Fitting a helical minibinder to a DUF866 protein

How does a small helical protein grip a surface that mixes nonpolar patches with negative charge? The site on this target, a DUF866-domain-containing protein from Agaricomycotina, displays proline, valine and tyrosine on its strands, with aspartates and glutamates close by. A binder has to cover the former while accommodating the latter, which are costly to take out of water.

The target sequence is: MVFLVLSISADLENVKEFQPASDDFDYLFKVKCTSCNEEHKKWITMNRTEIYEVSGGKHSTANFVWRCGLCKRESSAKFDPASPVKPYSSANGEVKPLVTIECRGLEFIDFDPKGDWKCFGIDSNLPFEVHLDDSEWTDYDEKAAQPVGITNIESQWTRG

The starting 64-residue binder is: NRAKAEANKALLFRWMERAAERGDKRKLLKLYFFYLKFFRKHGMYSEGLKREAEQLVKEVFAQN

The predicted pose of the binder on its target:
Amino acid sequence: MVFLVLSISADLENVKEFQPASDDFDYLFKVKCTSCNEEHKKWITMNRTEIYEVSGGKHSTANFVWRCGLCKRESSAKFDPASPVKPYSSANGEVKPLVTIECRGLEFIDFDPKGDWKCFGIDSNLPFEVHLDDSEWTDYDEKAAQPVGITNIESQWTRG
Amino acid sequence: NRAKAEANKALLFRWMERAAERGDKRKLLKLYFFYLKFFRKHGMYSEGLKREAEQLVKEVFAQN
Repeated sequence: MVFLVLSISADLENVKEFQPASDDFDYLFKVKCTSCNEEHKKWITMNRTEIYEVSGGKHSTANFVWRCGLCKRESSAKFDPASPVKPYSSANGEVKPLVTIECRGLEFIDFDPKGDWKCFGIDSNLPFEVHLDDSEWTDYDEKAAQPVGITNIESQWTRG
Repeated sequence: NRAKAEANKALLFRWMERAAERGDKRKLLKLYFFYLKFFRKHGMYSEGLKREAEQLVKEVFAQN
């Protein structure tokens, strides 16, 4: 059992608190089996509100369960309930933690930020719905009379 | 303040260029109107800068 931390960086233009839009956000991850190093063939989805049973362990539930097609071992992962999502704000594009995942038999190797996010105008506090298709978003803050945007989204996984 | 307004102007134009490179006509037009609105609001309007932005829009819509 290990804790893995997903961290992100992004270029924020005149916005703050870049974060998933809600608790039912569909995180898209690339994972592999630590027993045989077989990569999962598809990007997997994890959602804090979707819970599955885990056979035979102290962990009775998880947000993702997978039986490796090669070695047949069952692996699982869940969001750490003690570690809520951390909104991202940075003036210098610093890498900062976003979520922590407790996992057994899995390694997380990539993240696709596609989906519904939100942020706020840095000077106006105007809320923005941020739909990411191509890892960037641009708009205009009518209240502050200035451009807003999120570009160059990058991510990394580290041990907790 | 003037320095932030200049930086925002440059950012808007760079985003217009990126939209043009991607052939995203809707985004380009939306950013173009933000560019004009931004300049009028901040008193930084210039016919030269307007022409640069117009040329970019015309080139994309004419041929792409």

Every structure and outcome here reflects a computed view of the interface, and none comes from a laboratory measurement. Each mutant is made from the current lead, the best design so far, and compared with it.

Should L12F go into the next round? Leu12, in the binder's first helix, rests against target Pro147.

Result: No; it is predicted to weaken binding. The mutant has no reliable placement on the target, perhaps because the larger, rigid ring fits poorly beside the proline.

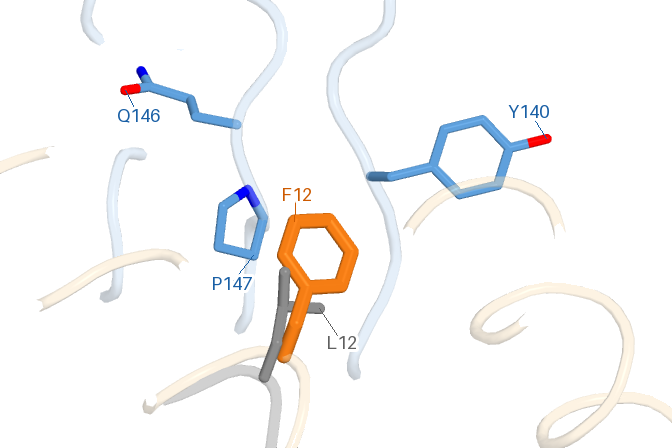
L12F is shown with the old side chain in gray, the new one in orange, and target Tyr140, Gln146 and Pro147 in blue. The close-ups each come from a single predicted structure, whose polar contacts are dashed; the text follows the consensus of the predictions, so the two can differ.

Should R22H be avoided? Binder Arg22, in the first helix, forms salt bridges with target loop residues Asp134 and Glu136.

Result: Yes, predicted binding drops, and the binder's position becomes uncertain. Histidine is shorter and mostly uncharged, so it probably cannot replace those bridges.

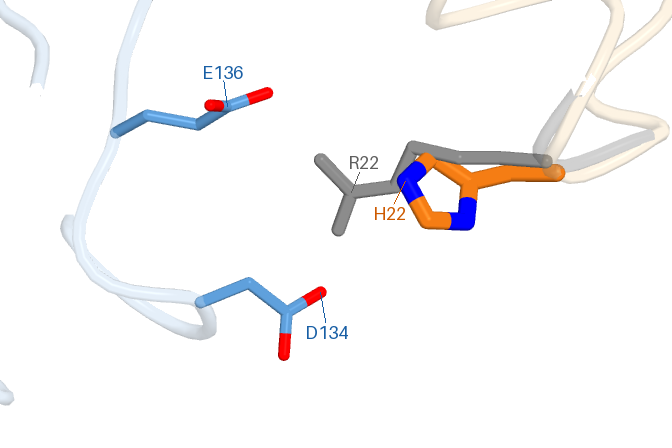
R22H is overlaid near target Asp134 and Glu136.

Does K4Y make the binder hold the target better? Lys4, early in the first helix, pairs with the charge of target Asp123.

Result: No, modelled binding is worse. Tyr4 finds no lasting partner, and the binder sits differently. The bulky aromatic ring may suit the original arrangement poorly.

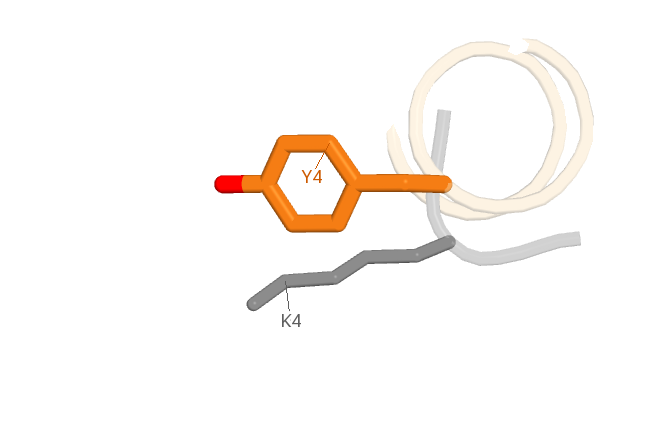
K4Y is shown in overlay, with no target residue close enough to draw.

Should K27R be carried forward? Lys27, in the binder's second helix, donates a hydrogen bond to the backbone of target Thr138.

Result: No; it is expected to undermine binding. No dependable complex emerges. Since the charge is preserved, the broader tip of arginine may be the difficulty.

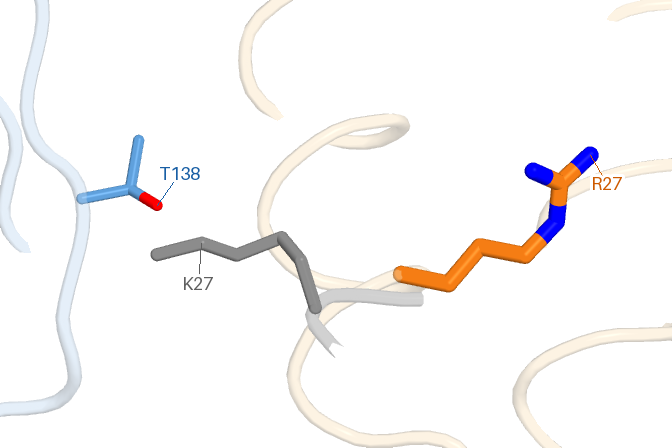
K27R is shown beside target Thr138.

Is K41H a mutation to avoid? Binder Lys41, in the second helix, lies against target Ala145.

Result: No, it boosts predicted binding, and this mutant becomes the current lead. His41 rests on the same alanine. A compact ring may cover it with less loss of flexibility, although the contacts alone do not explain the gain.

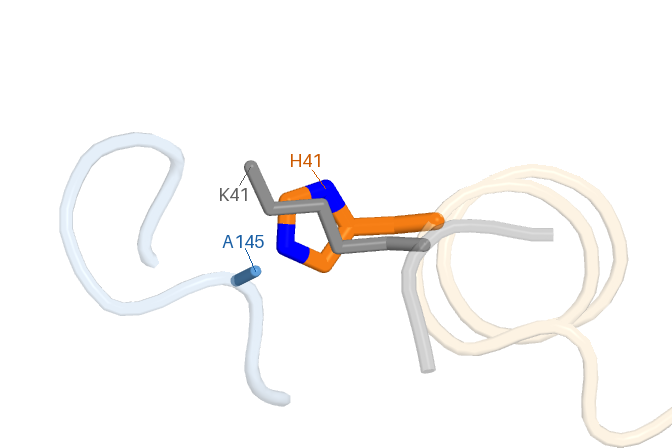
K41H is shown beside target Ala145.

Does F38L improve binding? In the current lead, Phe38 of the second helix presses against target Tyr140 and Pro147.

Result: No, computed binding stays about the same, and Phe38 is kept. Leu38 only grazes target Tyr140, Ala145, Gln146 and Pro147, which suggests that close aromatic packing is dispensable here.

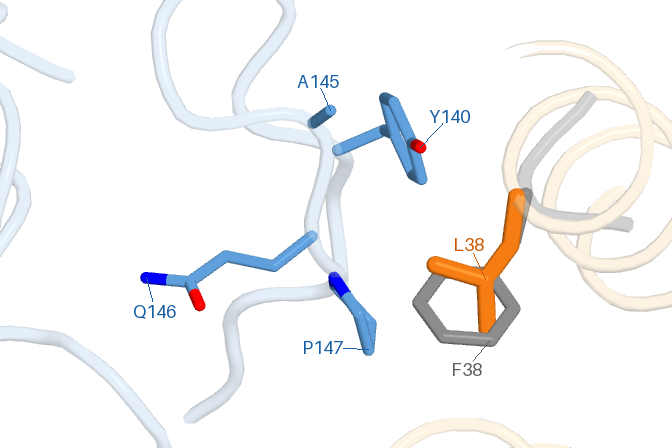
F38L is shown with target Tyr140, Ala145, Gln146 and Pro147.

Should W15N go into the next round? Binder Trp15, in the first helix, spreads across target Glu13, Thr138, Pro147, Val148 and Gly149.

Result: No; predicted binding falls sharply. The mutant cannot be placed with confidence, probably because a small polar amide cannot cover the strands as the broad indole does.

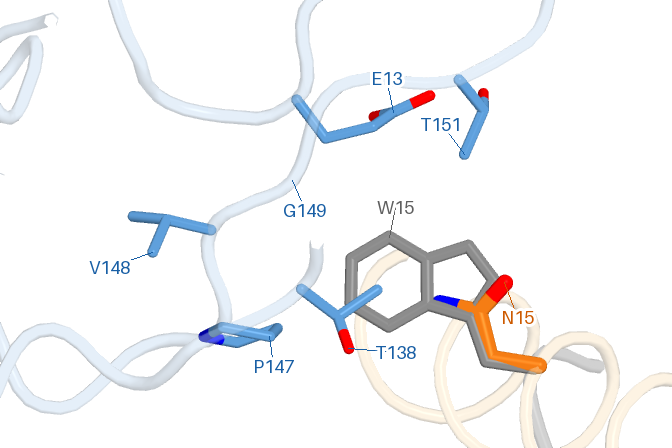
W15N is overlaid near target Glu13, Thr138, Pro147, Val148, Gly149 and Thr151.

Should R18N be avoided? Arg18, in the binder's first helix, makes a salt bridge with target Glu136.

Result: Yes, modelled binding is far worse. Asn18 holds no stable contact, and the binder changes position. Asparagine likely lacks both the reach and the charge to engage this acidic loop.

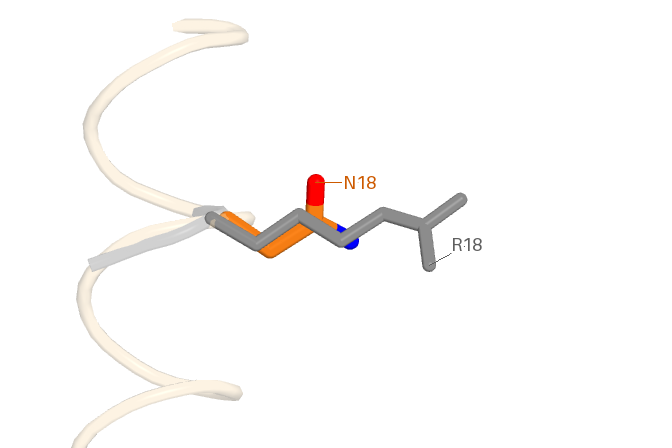
R18N is shown in overlay, with no target residue in drawing range.

Does L31D strengthen binding? Binder Leu31, in the second helix, only brushes target Thr138.

Result: No, binding is predicted to be much weaker, and the complex is poorly defined. A carboxylate may be costly to bury near an acidic surface, and aspartate also tends to destabilize helices.

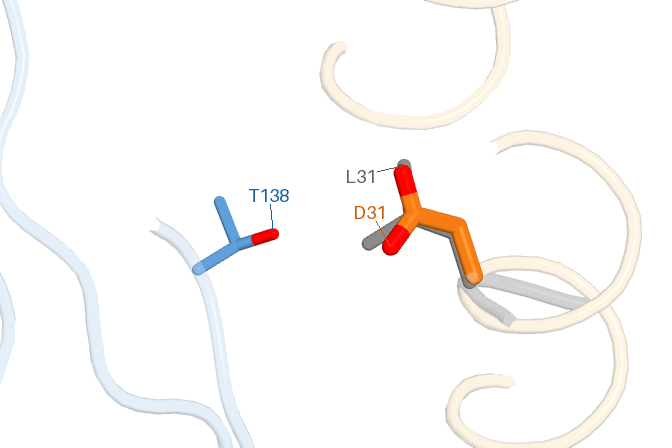
L31D is overlaid near target Thr138.

Does K4L belong in the next round? Binder Lys4 still has its salt bridge to target Asp123.

Result: Yes; predicted binding rises, and K4L joins K41H in the current lead. Leu4 has no persistent target contact. Elsewhere, binder Phe38 trades target Tyr140 for Gln146, and binder His41 gains a hydrogen bond to that tyrosine. The salt bridge appears dispensable, and leucine, a better helix former than tyrosine, may help indirectly.

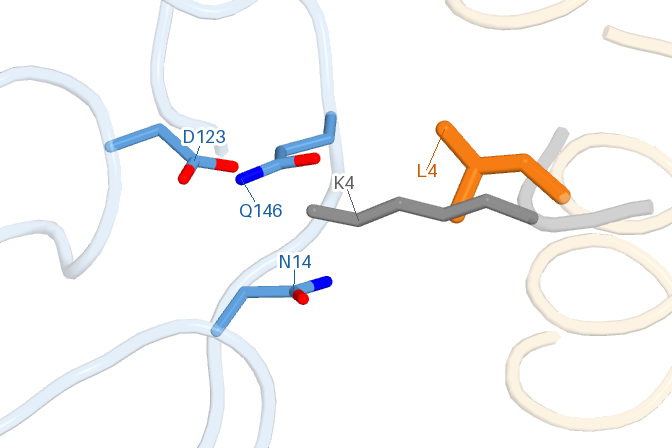
K4L is shown with target Asn14, Asp123 and Gln146.

Is L31Q one to avoid? In the current lead, Leu31 sits against target Thr138.

Result: Yes, computed binding drops steeply. Gln31 keeps no firm contact, and the binder docks differently. Glutamine is neutral and comfortable in helices, so the problem it shares with aspartate is probably the loss of a nonpolar side chain.

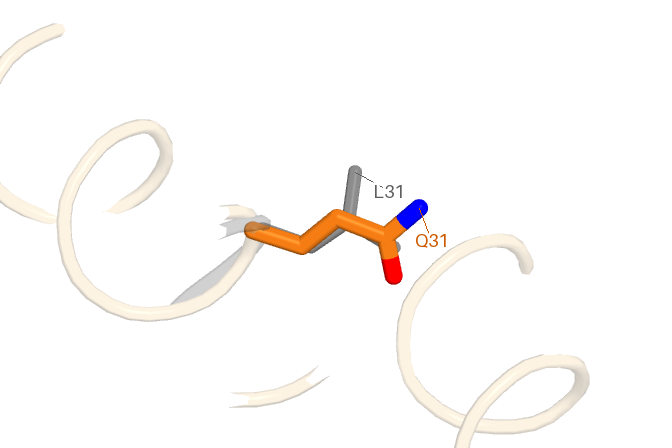
L31Q is shown in overlay, with no target residue near enough to draw.

Does F39L make the binder bind better? Phe39, in its second helix, has no regular contact with the target.

Result: Yes, predicted binding goes up, and the mutation enters the current lead. Leu39 has no steady target partner either. Binder Phe38 regains target Tyr140, while binder His41 loses its hydrogen bond to that residue and binder Leu31 eases off target Thr138. The helices may settle together differently, but these shifts offer no clear explanation.

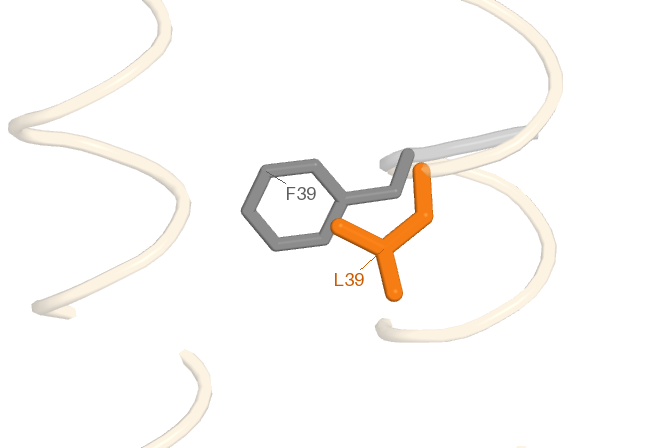
F39L is shown with no target residue in drawing range.

Should F34Q be carried forward? Binder Phe34, in the second helix, leans on target Asp139 and Tyr140.

Result: No; it is expected to undermine binding severely. No trustworthy placement remains, likely because a flexible polar side chain cannot replace the ring's flat surface against this strand.

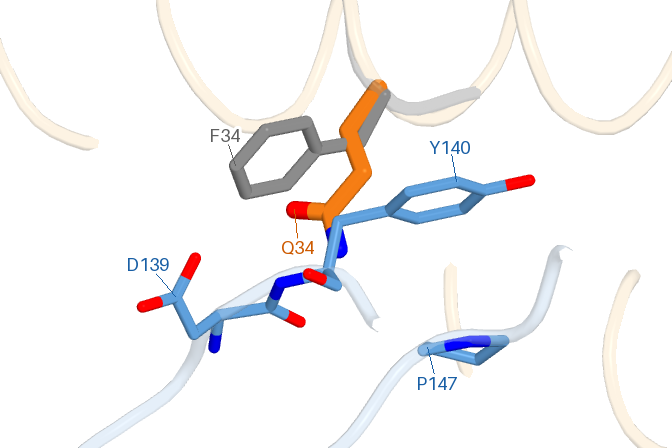
F34Q is overlaid near target Asp139, Tyr140 and Pro147.

Should Q63R be avoided? Gln63, in the binder's third helix, makes no lasting target contact.

Result: Not necessarily; it is predicted to be about neutral, and the current lead stays unchanged. Arg63 also finds no partner, so its charge is probably too remote to matter.

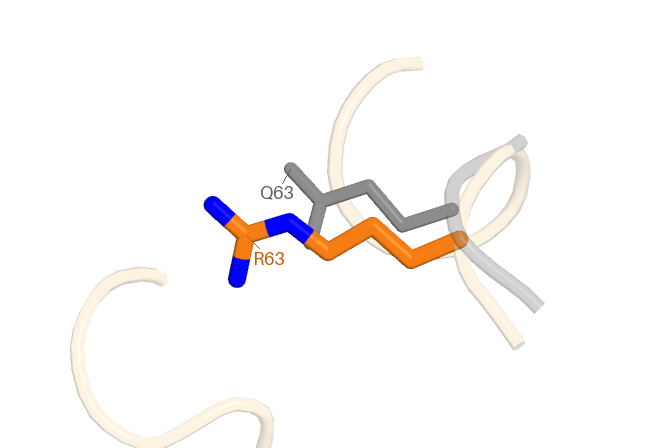
Q63R is shown with no target residue close enough to draw.

Does K27N improve binding? Binder Lys27 now forms salt bridges with target Asp134 and Glu136.

Result: No, modelled binding is far weaker. Asn27 has no stable partner, and the binder adopts another pose. Together with K27R, this suggests that both the charge and the slender shape of lysine matter.

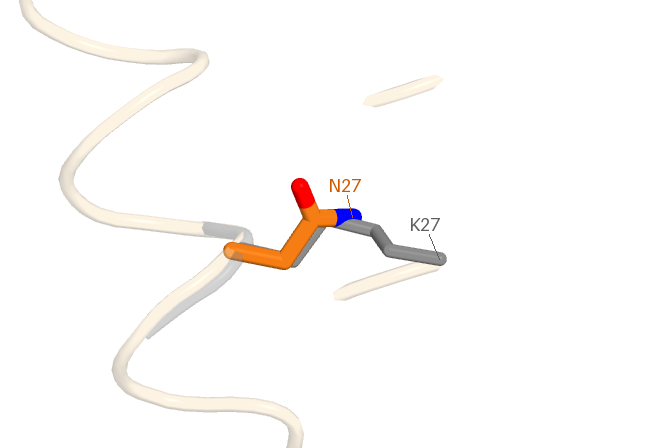
K27N is shown in overlay, with no target residue near enough to draw.

Should K30M go into the next round? Binder Lys30, in the second helix, hydrogen-bonds to the backbone and side chain of target Thr138.

Result: It is optional; predicted binding is little changed, and Lys30 stays. Met30 merely skims the threonine. The lost hydrogen bonds may be worth little because water competes for them.

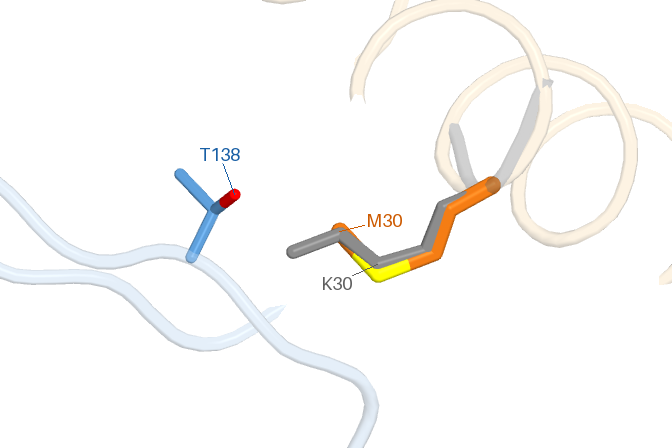
K30M is shown beside target Thr138.

Should N8G be avoided? Asn8, in the binder's first helix, hydrogen-bonds to target Asn14 and rests on target Pro147.

Result: Yes, computed binding falls a long way. Gly8 keeps neither contact, and the binder sits differently. Removing the side chain probably costs an anchor, and glycine may also loosen the helix.

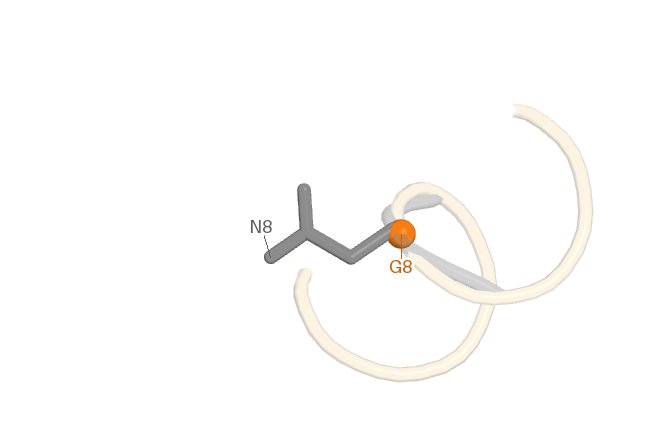
N8G is shown in overlay, with no target residue in drawing range.

The best design overall carries K4L, F39L and K41H. It is predicted to bind far better than the start, with a confidently modelled interface.

Its sequence is: NRALAEANKALLFRWMERAAERGDKRKLLKLYFFYLKFLRHHGMYSEGLKREAEQLVKEVFAQN

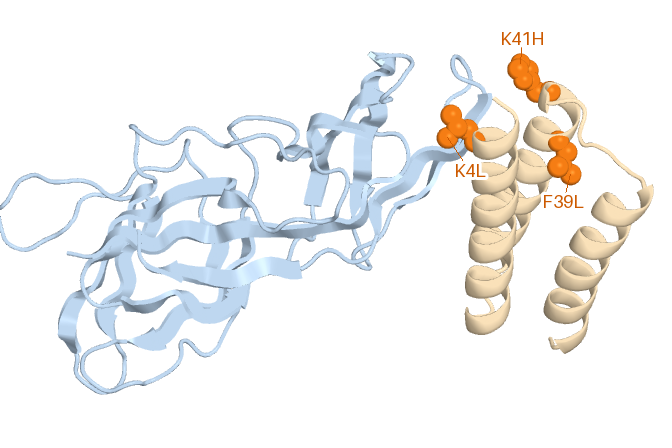
The final complex shows the target in pale blue, the binder in pale orange, and the side chains changed by K4L, F39L and K41H as orange spheres.

The predictions favor a binder that covers the target's strands with nonpolar side chains: a broad Trp15 across the patch around target Pro147, Leu12 against that proline, Phe34 on target Asp139 and Tyr140, and Leu31 near target Thr138. They also favor binder Asn8 as a hydrogen-bond partner for target Asn14, and long positive side chains, Arg18, Arg22 and Lys27, facing the target's acidic loop at Asp134 and Glu136.

Around this core, the preferred binder has histidine at position 41 against target Ala145, and leucines at positions 4 and 39, which seem to act indirectly. Binder positions 30, 38 and 63 tolerate the substitutions tried. The predictions argue against making the nonpolar core polar, removing the positive charges that face the acidic loop, or giving the binder tyrosine at 4, glycine at 8, phenylalanine at 12 or arginine at 27.